# Side-chain choices in a nanobody against cytidine deaminase

Cytidine deaminase is an enzyme that converts cytidine to uridine. The site considered here comprised its N-terminal helix and the neighbouring strands and loop.

Target sequence: MKEEGLIGAAIEARLKAYAPHSKFKVGAALLTEDGRIFTGCNVENSSYGLSICAERVAVVKAVSEGCTRFTDLVLVADCEGICTPCGACRQVLFEFNQNMNITMLNLRGGKLEATVRELLPEAFELDH

Starting nanobody sequence: QVQLVESGGGLVQAGGSLRLSCAASGFTFSDYYMAWFRRAPGKEREFVAAIFREPSVTFYTDSVKGRFTISRDHAKNTVSLQMNSLRPEDTAVYYCAAISPQYLVDKEEGYDYWGQGTRVTVSA

Backbone model:
């Protein structure tokens, strides 16, 4: 029920992706502790380093609305394998909740579930 | 004024079909997710089906999967529920509802607007 609602939101968000260069569209749906959903889609730039991933869009939208406590993230992409967050985006998610549940779908019947910690077991943390 | 007006309810024999319709006005229909809920006699209102702004994105409660189909028409501001292979336990008042995309579709507490309901009776 909760997961299925997030999947629907992520699928819808993916349809809005701006990916004219790669044609690779990703959608994200982020659930806050208080039950709000923030969505994102990837936004490509011709200057390669300026592109922003779907999950990061969702995080910055939520933070800009004053929400920093996240419990669940759904990622969807149309690919043969399971498309997971890149290392940089895993680190971004780790900042907020290393126990966040992430569901990753390839829209061809493939699914992977993991926590942020499981995807980034040696994440960068500021000491002391 | 916001209005959601359901129609198409009635009496039908088990195994039969009905099509419910909901006409929406007074808000930006294309900005909302739409859903059907139902309340059986003596029971709490329960989620049946939802349709997102993208009409191909739909969600159903398990008891109606494969039998019910939700659809929407952005040009006509309508949402419909095609109900096939009806069973006596589908007997209920059916409500059309609208929710902002920032909330989970299966939680009735998040819905902004509700119709008055249309009665469906399925006889054995």
């Amino acid at each position: 029920m909760k997961e299925e609602g997030l999947i629907g939101a992520a699928i819808e968000a993916r349809l809005k992706a701006y990916a004219p260069h790669s044609k690779f569209k990703v959608g994200a749906a982020l659930l806050t502790e208080d039950g709000r959903i923030f969505t994102g889609c990837n936004v490509e730039n011709s200057s390669y380093g300026l592109s922003i991933c779907a999950e990061r869009v969702a995080v910055v939208k939520a933070v800009s609305e004053g929400c920093t406590r996240f419990t669940d993230l759904v990622l969807v992409a149309d690919c043969e394998g399971i498309c997971t967050p890149c290392g940089a985006c895993r680190q971004v998610l780790f900042e907020f909740n290393q126990n966040m549940n992430i569901t990753m779908l390839n829209l061809r019947g493939g699914k992977l579930e993991a926590t942020v910690r499981e995807l980034l077991p040696e994440a960068f943390e500021l000491d002391h | 004024q916001v209005q959601l007006v359901e129609s198409g309810g009635g009496l039908v024999q088990a195994g039969g079909s009905l099509r419910l319709s909901c006409a929406a006005s007074g808000f930006t229909f294309s900005d909302y997710y739409m859903a059907w809920f139902r309340r059986a006699p003596g029971k709490e209102r329960e989620f049946v089906a939802a349709i997102f702004r993208e009409p191909s994105v739909t969600f159903y409660t398990d008891s109606v999967k494969g039998r019910f189909t939700i659809s929407r028409d952005h040009a006509k501001n309508t949402v419909s529920l095609q109900m096939n292979s009806l069973r006596p336990e589908d007997t209920a008042v059916y409500y059309c509802a609208a929710i902002s995309p920032q909330y989970l579709v299966d939680k009735e507490e998040g819905y902004d607007y509700w119709g008055q309901g249309t009665r469906v009776t399925v006889s054995a």

All structures and binding changes came from a predictive model, not from measurement. Numbering runs sequentially along each chain rather than by an antibody scheme.

At the start, the nanobody's second binding loop, CDR2, lay along the target helix, CDR1 reached the target's Glu12, and CDR3 spanned from the target's N-terminus to the strand carrying Ile37. This design served as the first running best.

## 1. Glutamate in place of Leu104

Checked in silico, glutamate in place of Leu104 looked like a major downgrade. This CDR3 leucine had nestled against the target's Lys2, Gly5 and Ile37, bridging helix and strand, whereas the variant could not be placed reliably. A carboxylate probably paid too much to shed its water there, even with a lysine nearby.

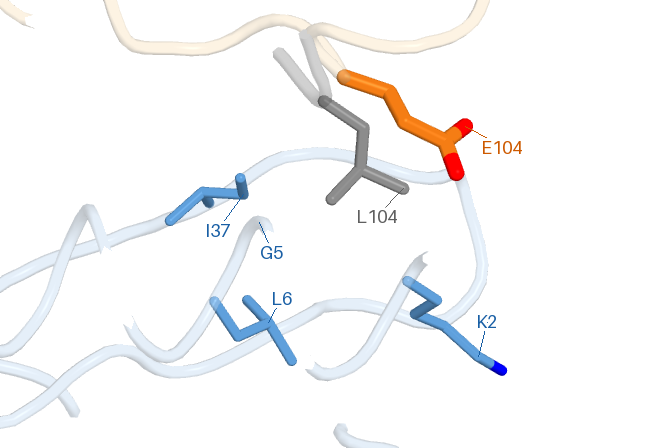
Glutamate in place of Leu104, overlaid on the earlier pose near target Lys2, Gly5 and Ile37, with the old side chain gray, the new one orange and target residues blue. Here and below, any dashes link polar atoms that lie close in one sampled model; the discussion ignores those that don't recur across predictions.

## 2. Glutamate in place of Arg53

In predicted binding, glutamate in place of Arg53 was a long step backward. The CDR2 arginine had engaged the target's Glu12 through a salt bridge, packing and a backbone hydrogen bond, despite lying near the target's positive Lys16. No dependable binding mode emerged for the variant. Repulsion from Glu12 plausibly outweighed any attraction to Lys16.

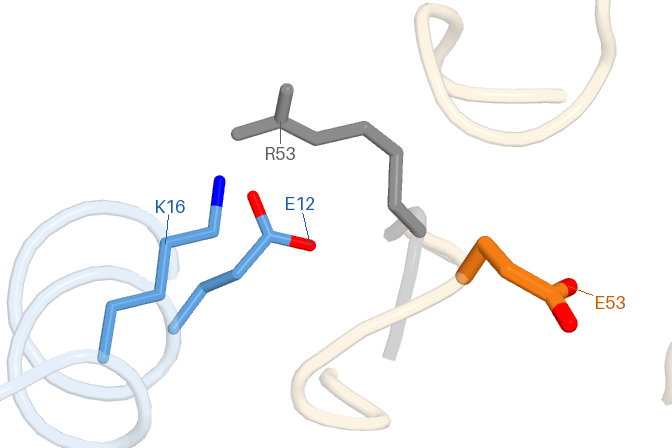
Glutamate in place of Arg53, overlaid on the earlier pose beside target Glu12 and Lys16.

## 3. Alanine in place of Leu104

Introducing alanine in place of Leu104 was predicted to lower binding sharply. Leucine's contacts with the target's Lys2, Gly5 and Ile37 gave way to an uncertain complex. Since alanine adds no charge, the two results at this position together suggested a need for hydrophobic bulk.

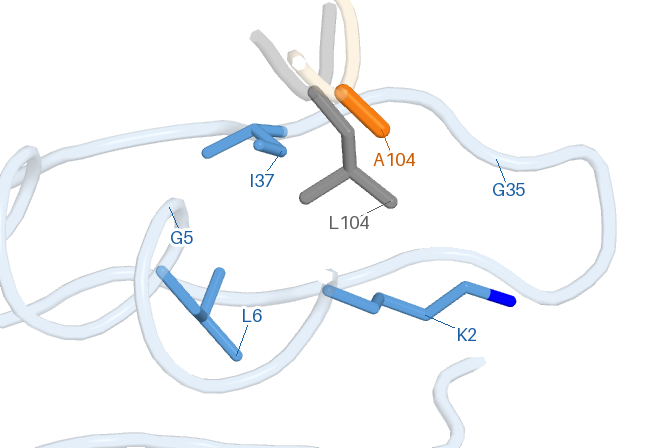
Alanine in place of Leu104, with target Lys2, Gly5, Leu6 and Ile37.

## 4. Aspartate in place of Glu54

The variant with aspartate in place of Glu54 looked much worse in the model. In CDR2, glutamate had rested against the target's Glu12 and Leu15 and made a backbone hydrogen bond to Glu12. Aspartate keeps the charge but is one methylene shorter, so reach may have mattered, although the variant's placement was too uncertain to confirm this.

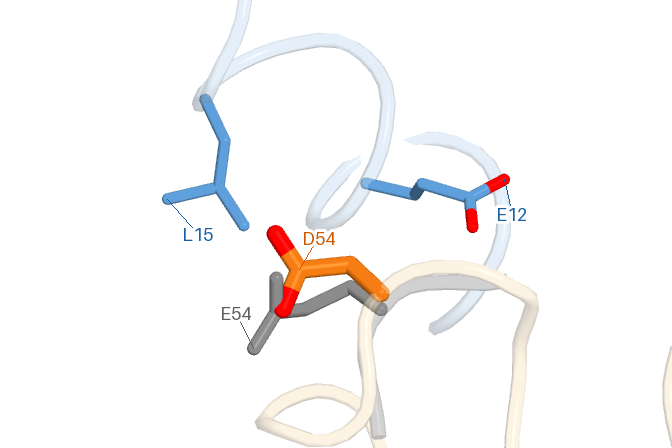
Aspartate in place of Glu54, with target Glu12 and Leu15.

## 5. Asparagine in place of Val57

Swapped into the running best, asparagine in place of Val57 severely impaired computed binding. This CDR2 valine had covered the target's Gly8, where the absence of a side chain exposes the helix surface. The variant found no convincing orientation, perhaps because a polar amide suited that patch less well than a compact hydrocarbon.

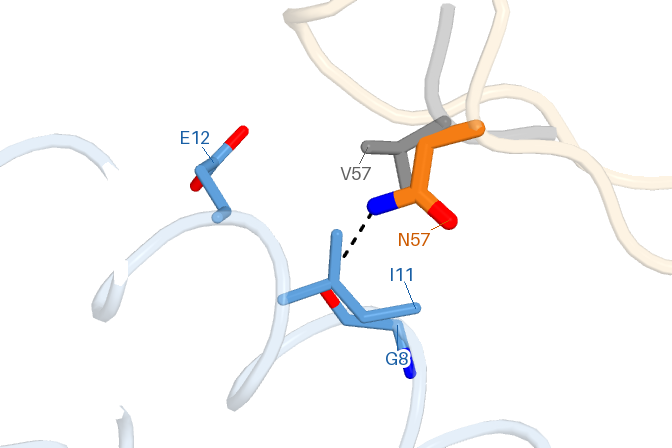
Asparagine in place of Val57, with target Gly8, Ile11 and Glu12.

## 6. Tyrosine in place of Val57

Tested computationally, tyrosine in place of Val57 appeared to be a steep downgrade. Valine had fitted against the target's Gly8, but the tyrosine variant yielded no trustworthy complex. Taken with asparagine, this suggested that the position preferred something both small and nonpolar. The starting design remained the running best.

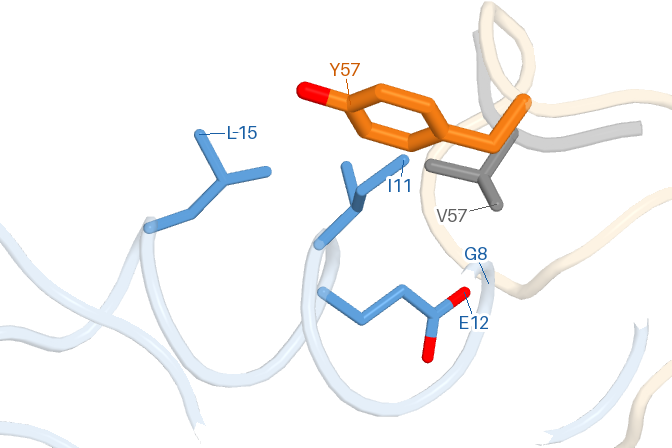
Tyrosine in place of Val57, with target Gly8, Ile11, Glu12 and Leu15.

## 7. Tyrosine in place of Phe52

In terms of predicted binding, tyrosine in place of Phe52 was an improvement over the running best. The CDR2 ring still lay across the target's Gly8, Ala9 and Glu12, and its new hydroxyl hydrogen-bonded to the backbone of Gly5, probably anchoring it on the helix.

Elsewhere, the binder's Val57 gained contact with target Glu12, and its Leu104 with target Leu31, although its Asp62 approached the like-charged target Glu4. The substitution was carried forward.

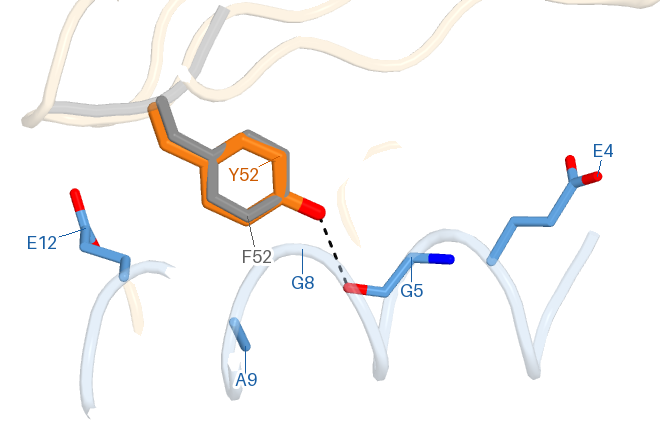
Tyrosine in place of Phe52, with target Gly5, Gly8, Ala9 and Glu12.

## 8. Tyrosine in place of Gln102

Introducing tyrosine in place of Gln102 left expected binding about the same. Both CDR3 residues made a backbone-to-backbone hydrogen bond with the target's Ile37, which likely explained the tolerance for a different side chain. The binder's Tyr52 lost its contact with target Glu12 at no evident net cost. Glutamine was retained.

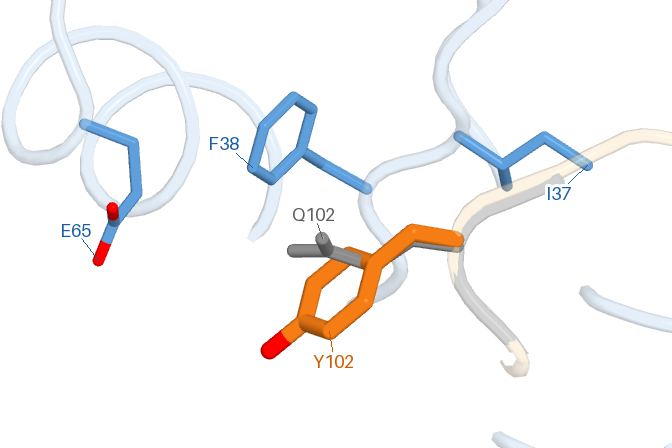
Tyrosine in place of Gln102, with target Ile37, Phe38 and Glu65.

## 9. Serine in place of Tyr103

As modelled, the variant with serine in place of Tyr103 looked like a large step backward. The CDR3 tyrosine had leaned on the target's Arg36, and without it the nanobody had no well-defined placement. An aromatic ring offers arginine a broad surface that serine presumably could not replace.

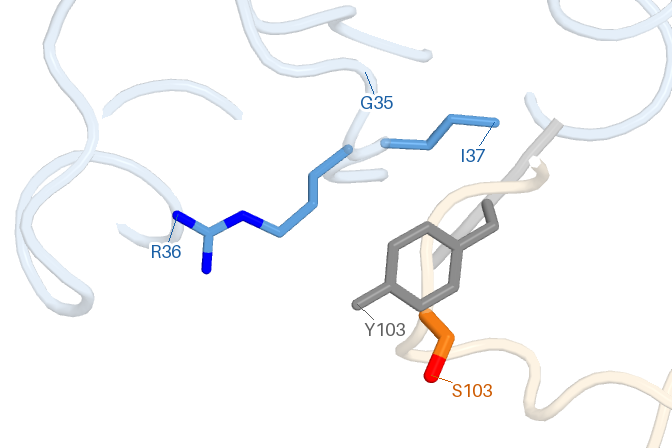
Serine in place of Tyr103, overlaid on the earlier pose near target Gly35, Arg36 and Ile37.

## 10. Histidine in place of Asp106

Placed in the running best, histidine in place of Asp106 boosted predicted binding. Aspartate at this CDR3 position had touched the target's Met1, whereas histidine lay against Lys2. The close approach between binder Asp62 and target Glu4 also disappeared. Either ring packing or reduced repulsion could have helped, and His106 joined Tyr52 in the running best.

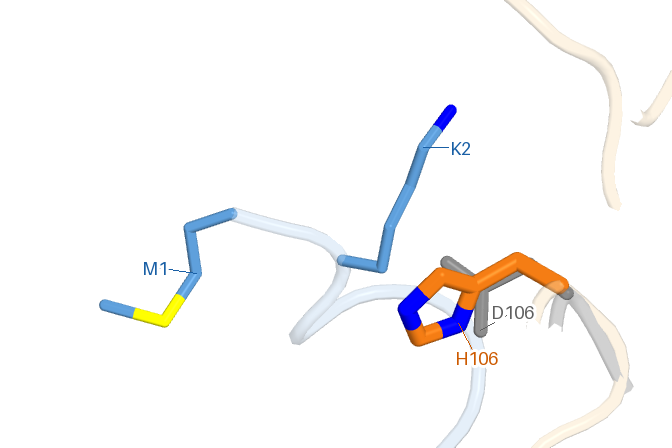
Histidine in place of Asp106, with target Met1 and Lys2.

## 11. Isoleucine in place of Tyr103

Checked in silico, isoleucine in place of Tyr103 looked like a severe downgrade. It lost tyrosine's packing against the target's Arg36 and only grazed Gly35 and Ile37. Both a small polar residue and a branched hydrophobic one had now fared poorly, which pointed to the ring's shape or reach.

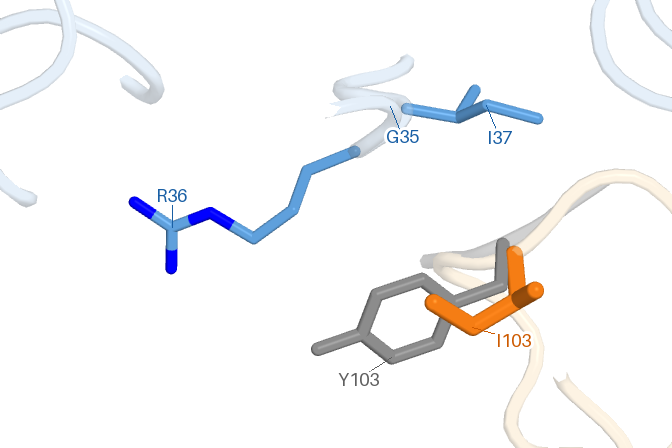
Isoleucine in place of Tyr103, with target Gly35, Arg36 and Ile37.

## 12. Glutamate in place of Pro101

For computed binding, glutamate in place of Pro101 was a major setback from the running best. Proline had merely brushed the target's Ile37, yet the variant could not be positioned with confidence. So light a contact did not explain the loss. Proline may instead have held CDR3 in a useful shape.

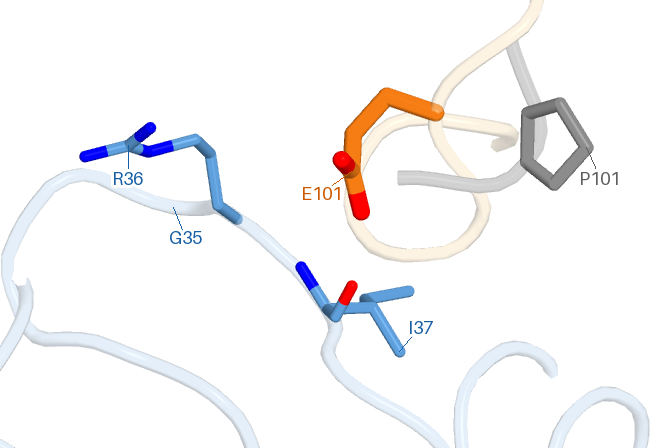
Glutamate in place of Pro101, overlaid on the earlier pose near target Gly35, Arg36 and Ile37.

## 13. Arginine in place of Gly110

Introducing arginine in place of Gly110 was predicted to raise binding. The CDR3 glycine had made no consistent contact, while arginine hydrogen-bonded to the backbone of the target's Asp34. Its length and hydrogen-bond donors apparently extended the interface to that loop. Arg110 was carried forward with Tyr52 and His106.

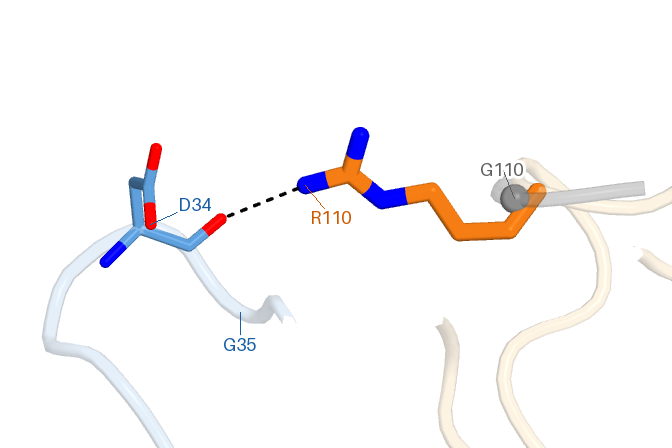
Arginine in place of Gly110, with target Asp34 and Gly35.

## 14. Leucine in place of Tyr52

The variant with leucine in place of Tyr52 looked far weaker in the prediction. Leucine touched the target's Gly8 and Glu12 but lacked tyrosine's hydrogen bond to Gly5 and its packing against Ala9. The binder's Val57, Phe59 and Leu104 also lost contact with target Glu12, Met1 and Leu31, respectively, suggesting that tyrosine helped seat the wider interface.

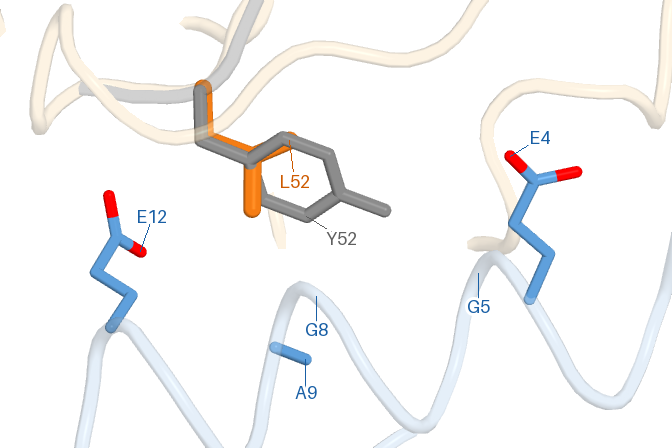
Leucine in place of Tyr52, with target Gly5, Gly8, Ala9 and Glu12.

## 15. Serine in place of His106

Swapped into the running best, serine in place of His106 impaired modelled binding. Histidine by then rested on both Met1 and Lys2 of the target, whereas serine held no lasting contact. Like aspartate, it probably offered less packing surface than the ring, and histidine stayed.

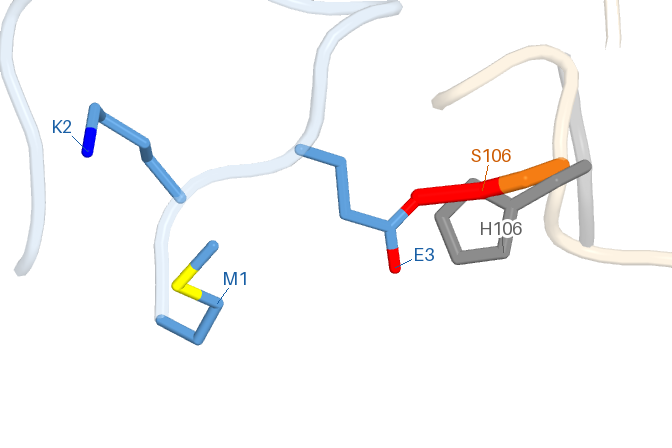
Serine in place of His106, with target Met1, Lys2 and Glu3.

## The overall best and the target's preferences

The best design carried tyrosine in place of Phe52, histidine in place of Asp106 and arginine in place of Gly110. Its predicted binding ranked far above that of the start, and its interface was modelled with confidence.

Final nanobody sequence: QVQLVESGGGLVQAGGSLRLSCAASGFTFSDYYMAWFRRAPGKEREFVAAIYREPSVTFYTDSVKGRFTISRDHAKNTVSLQMNSLRPEDTAVYYCAAISPQYLVHKEERYDYWGQGTRVTVSA

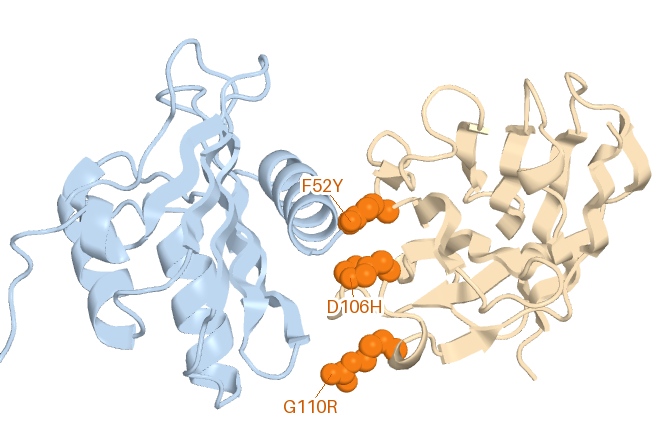
The whole final complex, with the target pale blue, the binder pale orange and side chains that differ from the start as orange spheres.

Along the target helix, the predictions favored tyrosine at binder position 52, covering Gly8 and Ala9 while bonding to the Gly5 backbone, with compact, nonpolar valine at 57. Around target Glu12, they favored positive arginine at 53 and the full length of glutamate at 54. The binder's Tyr33, Phe47, Phe59 and Lys65 also made contacts but were never varied.

In CDR3, the predictions favored bulky, hydrophobic leucine at 104 between helix and strand, aromatic tyrosine at 103 against target Arg36, and proline at 101. Histidine at 106 suited the target's N-terminus, and arginine at 110 reached its Asp34 backbone. Position 102, which bonded through its backbone, accepted either glutamine or tyrosine.

They argued against glutamate at binder positions 53, 101 or 104, shorter side chains at 54, 104 or 106, a polar or bulky residue at 57, and loss of the aromatic ring at 52 or 103.